# A minibinder sheet against an HNH nuclease domain protein

A tryptophan just inside the N terminus is the most distinctive residue of this site, offering a broad indole ring for a binder to lean on. The target is an HNH nuclease domain-containing protein from Rhodobacterales, possibly just one domain of it, and the binder has 84 residues. All structures here are models, so every effect on binding is computed rather than measured.

Target sequence: MEWLPADMSDTSAEWWLDTFDNHAEALEQKVQSYLSQARVTSQGCRELGTQQCPARVQWRGQRMRVYQLIAWAEAGQVPLPKTVVRHLCNNRACINQQHLAIGTLAQNLFDQRQKRSDEINLNWTHR

Starting binder: MKTYEVYSKEEAIEAVEELLKKKEPDMRIFLTLDDRRYIIIVELFREKYVAVQIRRVDTGEVIERAIVAKKKLRKYLEKVLSEL

Structure prediction before any mutation:
């Protein structure tokens, strides 16, 4: 894997792989349950919890914000290091997937992006 | 490793899907849009996933990295390529 670390032992990544592989139906049921509990605002946000304390979920030994669960589930993506879920609406209580985006930590990753051109020719192993 | 040249976002998606159907272990797709050229690198990751990286060819800037479930792959590519 050219761009992945040689050690893919991120517990969050493994949890998500297991969840997609073995618990997909339960994941969908949890996502729909949280969406049904959310308050719909005039701006189209779906709020669960408060901005100071966004709703949390604990499931199969993993703990996260509900908006994180929903964002990754809808994307079908496995979280990678330094990736985050961001609110396009700036409302941390919102769990509406259309108001969520997956991105990178701005300052550190931005600096690393500026310097990556000379790393294109690094000795990355090909599969 | 398979290398492809495509000239539209839909052609890029179709190329990825065709290569996954043939179970190619990795592929490189060069996407040319007007005067901009991107490389899409796709690698099989376990049975049900792919690792995707998209870079601008002229700058080397990495635009995107993800591990994506195969059944979500078309939707994922439609979204990220629409932002190019």
């Amino acid at each position: 894997m050219e761009w992945l670390p040689a050690d893919m032992s991120d517990t969050s990544a493994e949890w998500w792989l297991d969840t997609f592989d073995n618990h997909a139906e339960a994941l969908e049921q949890k996502v729909q349950s949280y969406l049904s509990q959310a308050r719909v605002t005039s701006q189209g946000c779906r709020e669960l919890g408060t901005q100071q304390c966004p709703a949390r979920v604990q499931w199969r030994g993993q703990r996260m914000r509900v908006y994180q669960l929903i964002a990754w589930a809808e994307a079908g993506q496995v979280p990678l290091p330094k990736t985050v879920v961001r609110h396009l609406c700036n409302n941390r209580a919102c769990i509406n997937q259309q108001h969520l985006a997956i991105g990178t930590l701005a300052q550190n990753l931005f600096d690393q992006r500026q310097k990556r051109s000379d790393e294109i020719n690094l000795n990355w192993t090909h599969r | 490793m398979k290398t492809y040249e495509v000239y539209s976002k839909e052609e890029a998606i179709e190329a990825v899907e065709e290569l996954l159907k043939k179970k190619e272990p990795d592929m490189r797709i060069f996407l040319t849009l007007d005067d901009r050229r991107y490389i899409i690198i796709v690698e099989l990751f376990r049975e049900k996933y792919v690792a995707v990286q998209i870079r601008r060819v002229d700058t080397g800037e990495v635009i995107e990295r993800a591990i994506v479930a195969k059944k979500k792959l078309r939707k994922y590519l439609e979204k990220v390529l629409s932002e190019l």

That tryptophan is target Trp3, and the binder initially meets it with Ala51, Gln53 and Arg65. Binder Phe45 and Tyr49 reach a target helix carrying Leu17, Phe20 and Asp21. Along binder strand 5, Ile67 and Ala69 make backbone hydrogen bonds to Val78 and Gly76 in a target loop.

Each variant is compared with the parent sequence, meaning the best design up to that point. Edits are always in the binder.

## Strand 5 and the hydrophobic contacts nearby

With Glu64→Asp, predicted binding is stronger. Glu64, on strand 5, has no consistent contact with the target, and the shorter aspartate only grazes target Thr104. The charge is unchanged, and so slight a contact does not explain the gain. Asp64 becomes part of the parent sequence.

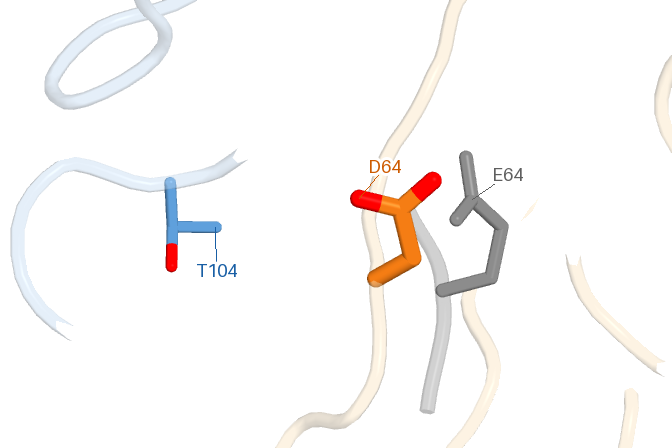
Glu64→Asp near target Thr104, with the old side chain in gray, the new one in orange and target residues in blue. Here and below, any dashes link polar atoms that lie close in one sampled model; the discussion ignores those that don't recur across predictions.

Phe45→Val underperforms badly in silico. From strand 3, the phenyl ring lies against target Leu4 and Leu17, whereas the valine variant has no reliably modeled position on the target. Valine is hydrophobic and well suited to a strand, but it is probably too short to reach both leucines.

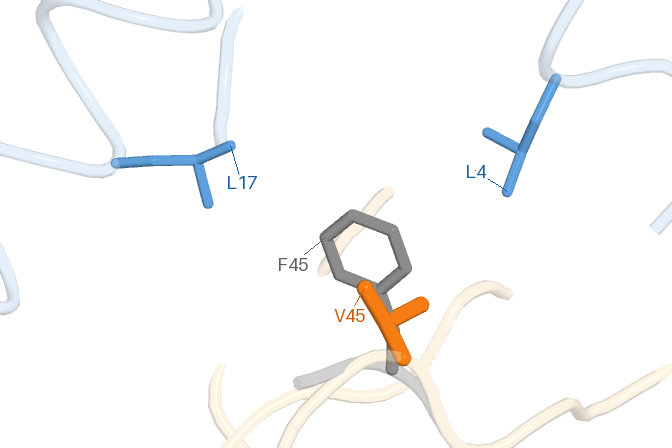
Phe45→Val overlaid on the parent's pose, with target Leu4 and Leu17.

Ile67→Gly is predicted to impair binding severely. The isoleucine contacts target Leu4, Met8, Val78 and Leu80 while its backbone pairs with Val78. With glycine, the complex is no longer modeled with confidence. Glycine can still make backbone hydrogen bonds, so the likely costs are lost hydrophobic cover and a more flexible strand.

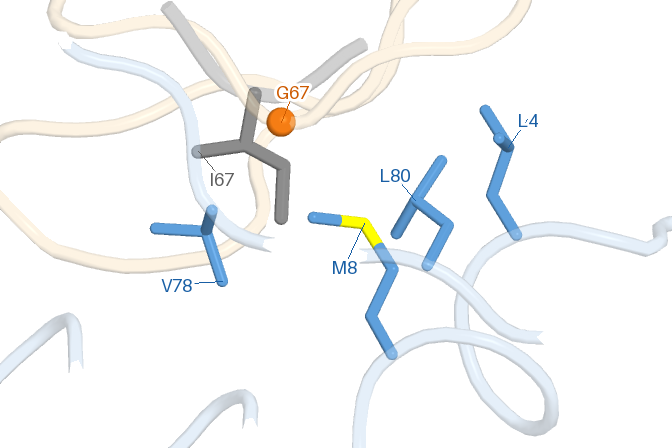
Ile67→Gly with target Leu4, Met8, Val78 and Leu80.

One residue earlier, Ala66→Ser is far inferior by the score. Ala66 only brushes target Trp3, Gln77 and Leu80, yet adding a hydroxyl leaves the binding mode uncertain. Those faint contacts hardly account for it. Serine may be poorly accommodated beside the stretch of strand that pairs with the target.

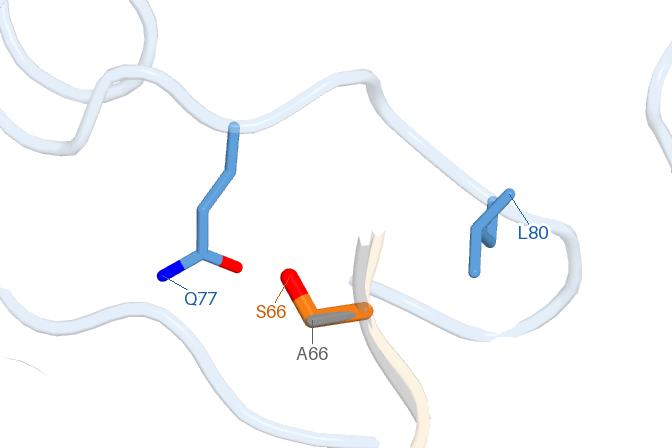
Ala66→Ser overlaid on the parent's pose, with target Gln77 and Leu80.

Ile63→Leu leaves predicted binding essentially unchanged. Ile63, also on strand 5, has no persistent target contact. Leucine just reaches target Thr104, and the binder settles in a different pose without an advantage. This peripheral position seems to tolerate either isomer, and the parent sequence keeps isoleucine.

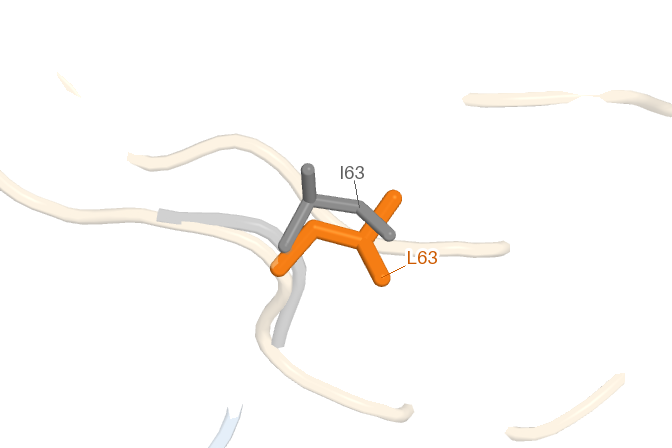
Ile63→Leu with the old binder overlaid on the new pose and no target residue close enough to draw.

Predicted binding is weaker for Arg65→Glu. The arginine rests against target Trp3, and the glutamate variant cannot be placed with confidence. Arginine suits an indole because its long aliphatic stem and flat, positive head can both lie along the ring. A shorter, negative side chain is plausibly a poorer partner.

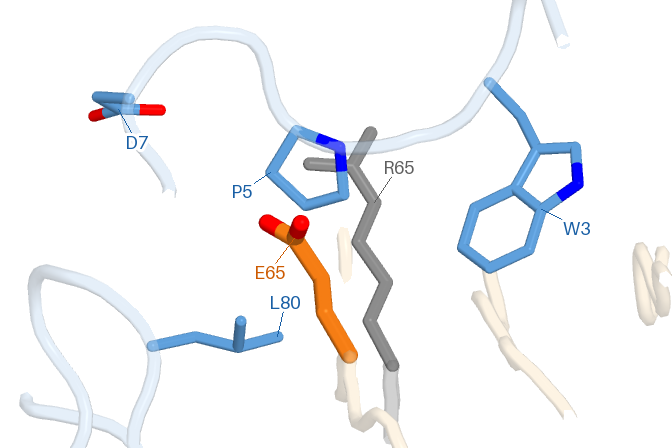
Arg65→Glu with target Trp3, Pro5, Asp7 and Leu80.

## Across the face of the sheet

The double edit Tyr49→Asp + Tyr76→His falls far below the parent sequence in silico. Binder Tyr49, on strand 4, lies against target Leu17 and Asp21 and hydrogen-bonds to the latter, while binder Tyr76, in helix 2, touches target Gln77. The variant has no dependable pose. Replacing a hydrogen-bond donor with a carboxylate beside Asp21 looks unfavorable, but the histidine could contribute too.

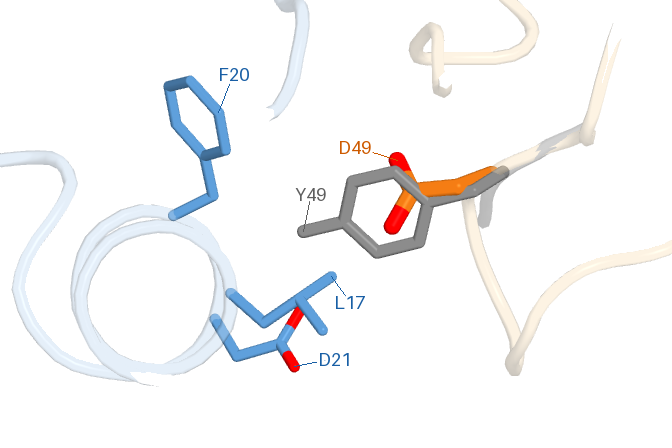
Tyr49→Asp overlaid on the parent's pose, with target Leu17, Phe20 and Asp21.

Ala66→Ile is predicted to weaken binding sharply. Alanine's light contacts with target Trp3, Gln77 and Leu80 do not grow into a hydrophobic patch; instead, the placement of the whole binder becomes doubtful. Since both a small polar residue and a larger nonpolar one do poorly, space at this position may be tight.

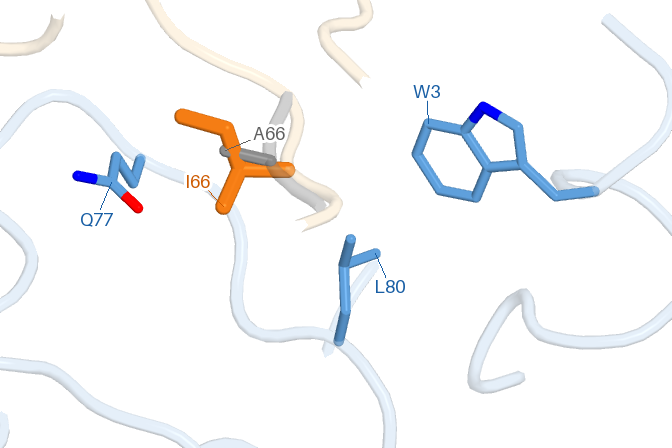
Ala66→Ile overlaid on the parent's pose, with target Trp3, Gln77 and Leu80.

Arg28→Ile + Phe45→Leu is much inferior by the score. Arg28, on strand 2, has no regular target contact, whereas Phe45 covers target Leu4 and Leu17. No convincing complex emerges for the variant. Losing the ring is the natural suspect given the valine result, although the edit at 28 might also disturb the binder's own sheet.

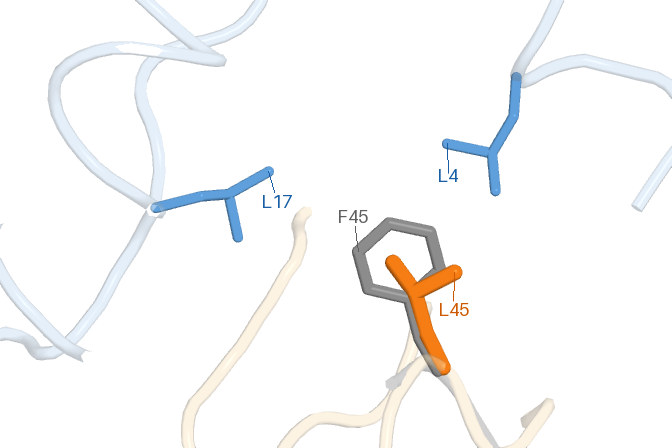
Phe45→Leu overlaid on the parent's pose, with target Leu4 and Leu17.

Arg65→Ala underperforms the parent sequence in silico. Alanine still touches target Trp3, as arginine does, but a methyl group can cover much less of the ring. Together with the glutamate result, this suggests that arginine's length, its positive charge or both are useful here.

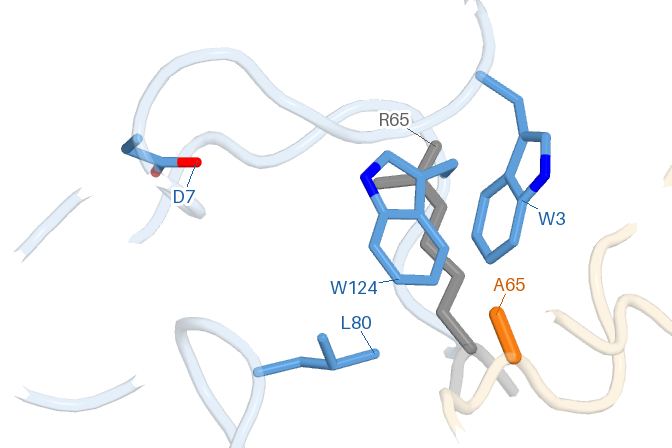
Arg65→Ala with target Trp3, Asp7, Leu80 and Trp124.

For Glu43→Ser + Gln53→Arg, predicted binding is much weaker. Glu43 on strand 3 lies against target Met1, and Gln53 on strand 4 against target Trp3. After the edits, the models give no trustworthy arrangement of the two chains. Serine shortens one contact residue, and arginine adds bulk and charge near binder Arg65; either could be responsible.

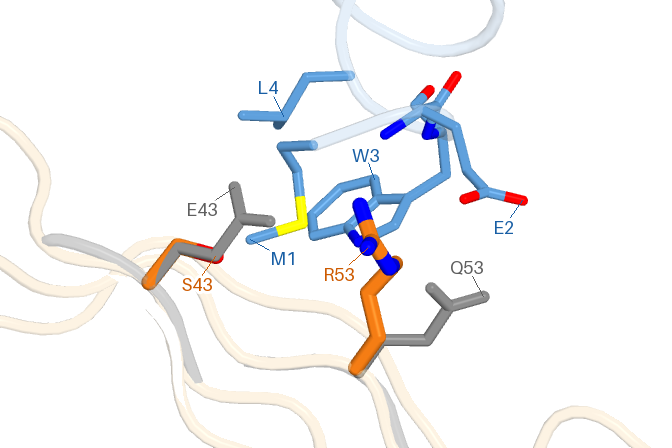
Glu43→Ser + Gln53→Arg overlaid on the parent's pose, with target Met1, Glu2, Trp3 and Leu4.

## The Val78 loop and the Leu17 helix

Ile67→Leu is predicted to improve binding. Leucine keeps the backbone pairing and side-chain contact with target Val78, but gives up isoleucine's contacts with Leu4, Met8 and Leu80. Elsewhere, binder Lys72 comes to rest against target Gly76. Moving the branch point outward may let the binder sit better along this loop, even though the side chain touches less. Leu67 joins Asp64 in the parent sequence.

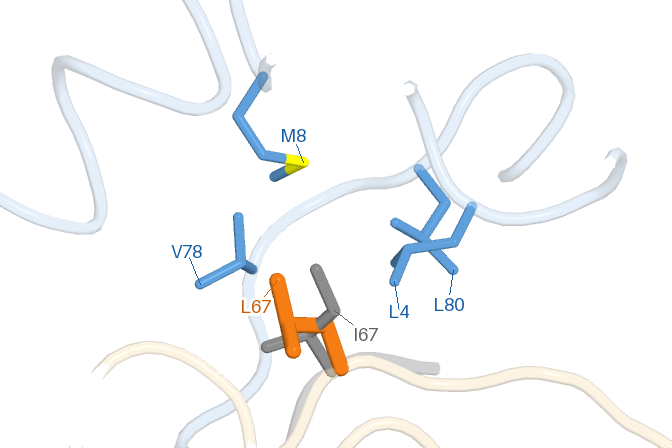
Ile67→Leu with target Leu4, Met8, Val78 and Leu80.

Ala66→Gly makes predicted binding far weaker. Removing the methyl group that skims target Trp3, Gln77 and Leu80 leaves the pose unresolved. Crowding cannot be the reason this time, and glycine may instead loosen the strand. Taking serine, isoleucine and glycine together, I infer that alanine combines a close fit with enough backbone restraint.

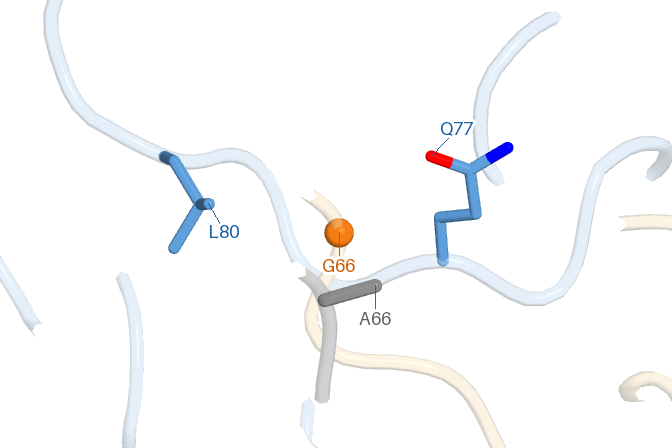
Ala66→Gly with target Gln77 and Leu80.

By the score, Tyr49→Asn is greatly inferior. In the current parent sequence, tyrosine lies against target Leu17, Phe20 and Asp21, with hydrogen bonds to Asp21 and the Leu17 backbone. Asparagine retains only the bond to Asp21, and the binder shifts.

Binder Lys48 now touches target Asp21 and hydrogen-bonds to its backbone, and binder Lys75 forms a salt bridge with target Glu74, while binder Lys72 loses its bond to the Glu74 backbone. The new polar contacts apparently cannot replace an aromatic ring on the helix, which also fits the earlier aspartate variant.

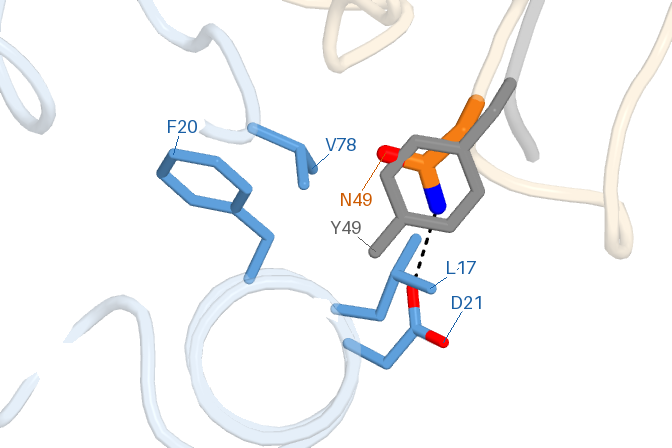
Tyr49→Asn with target Leu17, Phe20, Asp21 and Val78.

Glu43→Gln + Arg46→Gly underperforms by a wide margin in silico. In the parent sequence, Glu43 touches target Met1, and Arg46, in the loop after strand 3, forms a salt bridge with target Glu14. The variant's position on the target is uncertain. Glycine removes that bridge and may slacken the loop next to Phe45, but its effect cannot be separated from neutralizing Glu43.

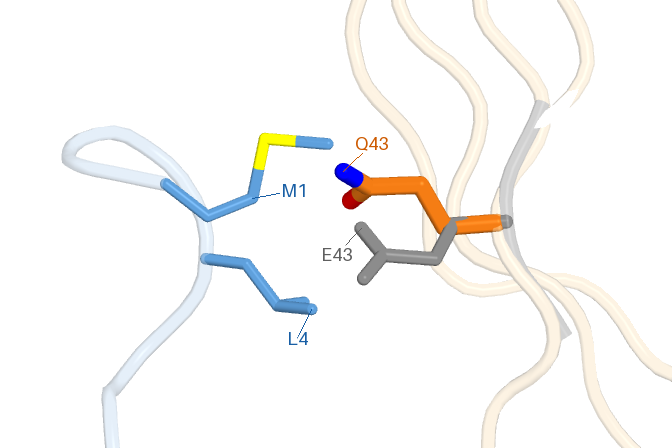
Glu43→Gln overlaid on the parent's pose, with target Met1 and Leu4.

Phe45→Leu + Arg46→Lys is predicted to impair binding heavily. Both edits look conservative: leucine could in principle meet target Leu4 and Leu17, and lysine could pair with target Glu14, as the original residues do. Yet no well-defined complex results. Every variant lacking Phe45 has done very poorly, which points to the ring, though leucine is never tested alone.

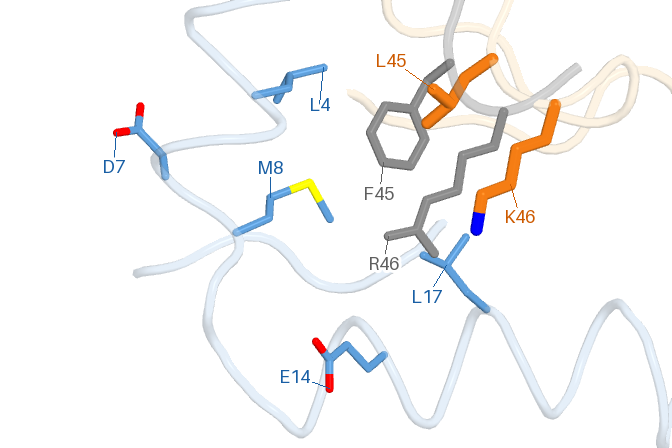
Phe45→Leu + Arg46→Lys with target Leu4, Asp7, Met8, Glu14 and Leu17.

## Around the target's aromatic residues

Predicted binding is far weaker with Gln53→Trp + Arg65→Phe. Both original residues lie against target Trp3, and neither replacement does. The binder moves, putting Trp53 against target Arg113 and Phe65 against target Leu80 and Arg113. Surrounding a tryptophan with aromatic rings sounds attractive, but together these may be too bulky for the original arrangement.

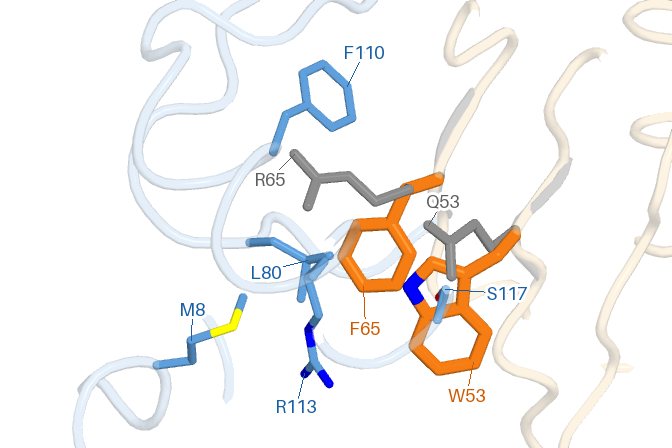
Gln53→Trp + Arg65→Phe with the old binder overlaid on the new pose, showing target Met8, Leu80, Phe110, Arg113 and Ser117.

Lys48→Arg + Ala69→Leu outperforms the parent sequence by a large margin in silico. Lys48, in the loop before strand 4, only grazes target Asp21. Arginine forms a salt bridge with it and hydrogen-bonds to the backbone of target Phe20, a dual role suited to the guanidinium group. Leu69 keeps alanine's backbone bond to target Gly76 and adds side-chain packing against Phe20 and Gly76.

The pose shifts, bringing binder Tyr49 against target Val78, while the Glu43 contact with target Met1 and the Arg46 bridge to target Glu14 disappear. Closer engagement around Phe20 plausibly outweighs those losses, although neither edit can be credited alone. Both are kept.

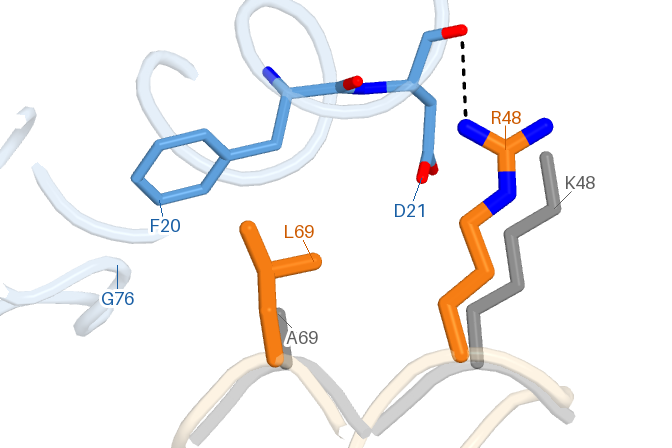
Lys48→Arg + Ala69→Leu with target Phe20, Asp21 and Gly76.

## What the target wants from a binder

The best design carries Lys48→Arg + Glu64→Asp + Ile67→Leu + Ala69→Leu. Its interface is modeled with confidence, and its predicted binding is far stronger than that of the starting binder.

Final binder: MKTYEVYSKEEAIEAVEELLKKKEPDMRIFLTLDDRRYIIIVELFRERYVAVQIRRVDTGEVIDRALVLKKKLRKYLEKVLSEL

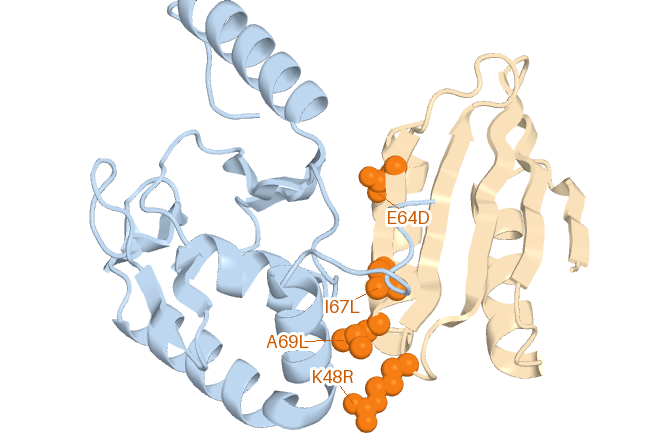
The final complex, with the target in pale blue, the binder in pale orange and side chains that differ from the start as orange spheres.

At the target helix, the predictions favor aromatic rings supported by hydrogen-bond donors. Binder Phe45 covers target Leu17, and binder Tyr49 spans target Leu17, Phe20, Asp21 and Val78 while hydrogen-bonding to the helix. Arginine at 48, pairing with target Asp21, and leucine at 69, against target Phe20, are favored as a combination.

Along the target loop, they favor an intact strand 5, with binder Leu67 and Leu69 backbone-paired to target Val78 and Gly76. Binder Val68 meets target Gln77, and binder Lys72 reaches target Glu74, Ala75 and Gly76. Position 67 prefers leucine to isoleucine, and position 66 prefers alanine to every alternative tried. Target Trp3 is met by binder Ala51 and Arg65, with the long, positive side chain preferred at 65. Away from the core, aspartate is favored at 64 for no evident reason.

The predictions argue against smaller side chains at 45 and 49, glycine at 66 or 67, serine or isoleucine at 66, glutamate or alanine at 65, and paired aromatics at 53 and 65. Contacts with target Met1 and Glu14 appear dispensable in the final pose. What the models favor most is a binder seated closely between the Phe20 helix and the Val78 loop, with its hold on Trp3 preserved.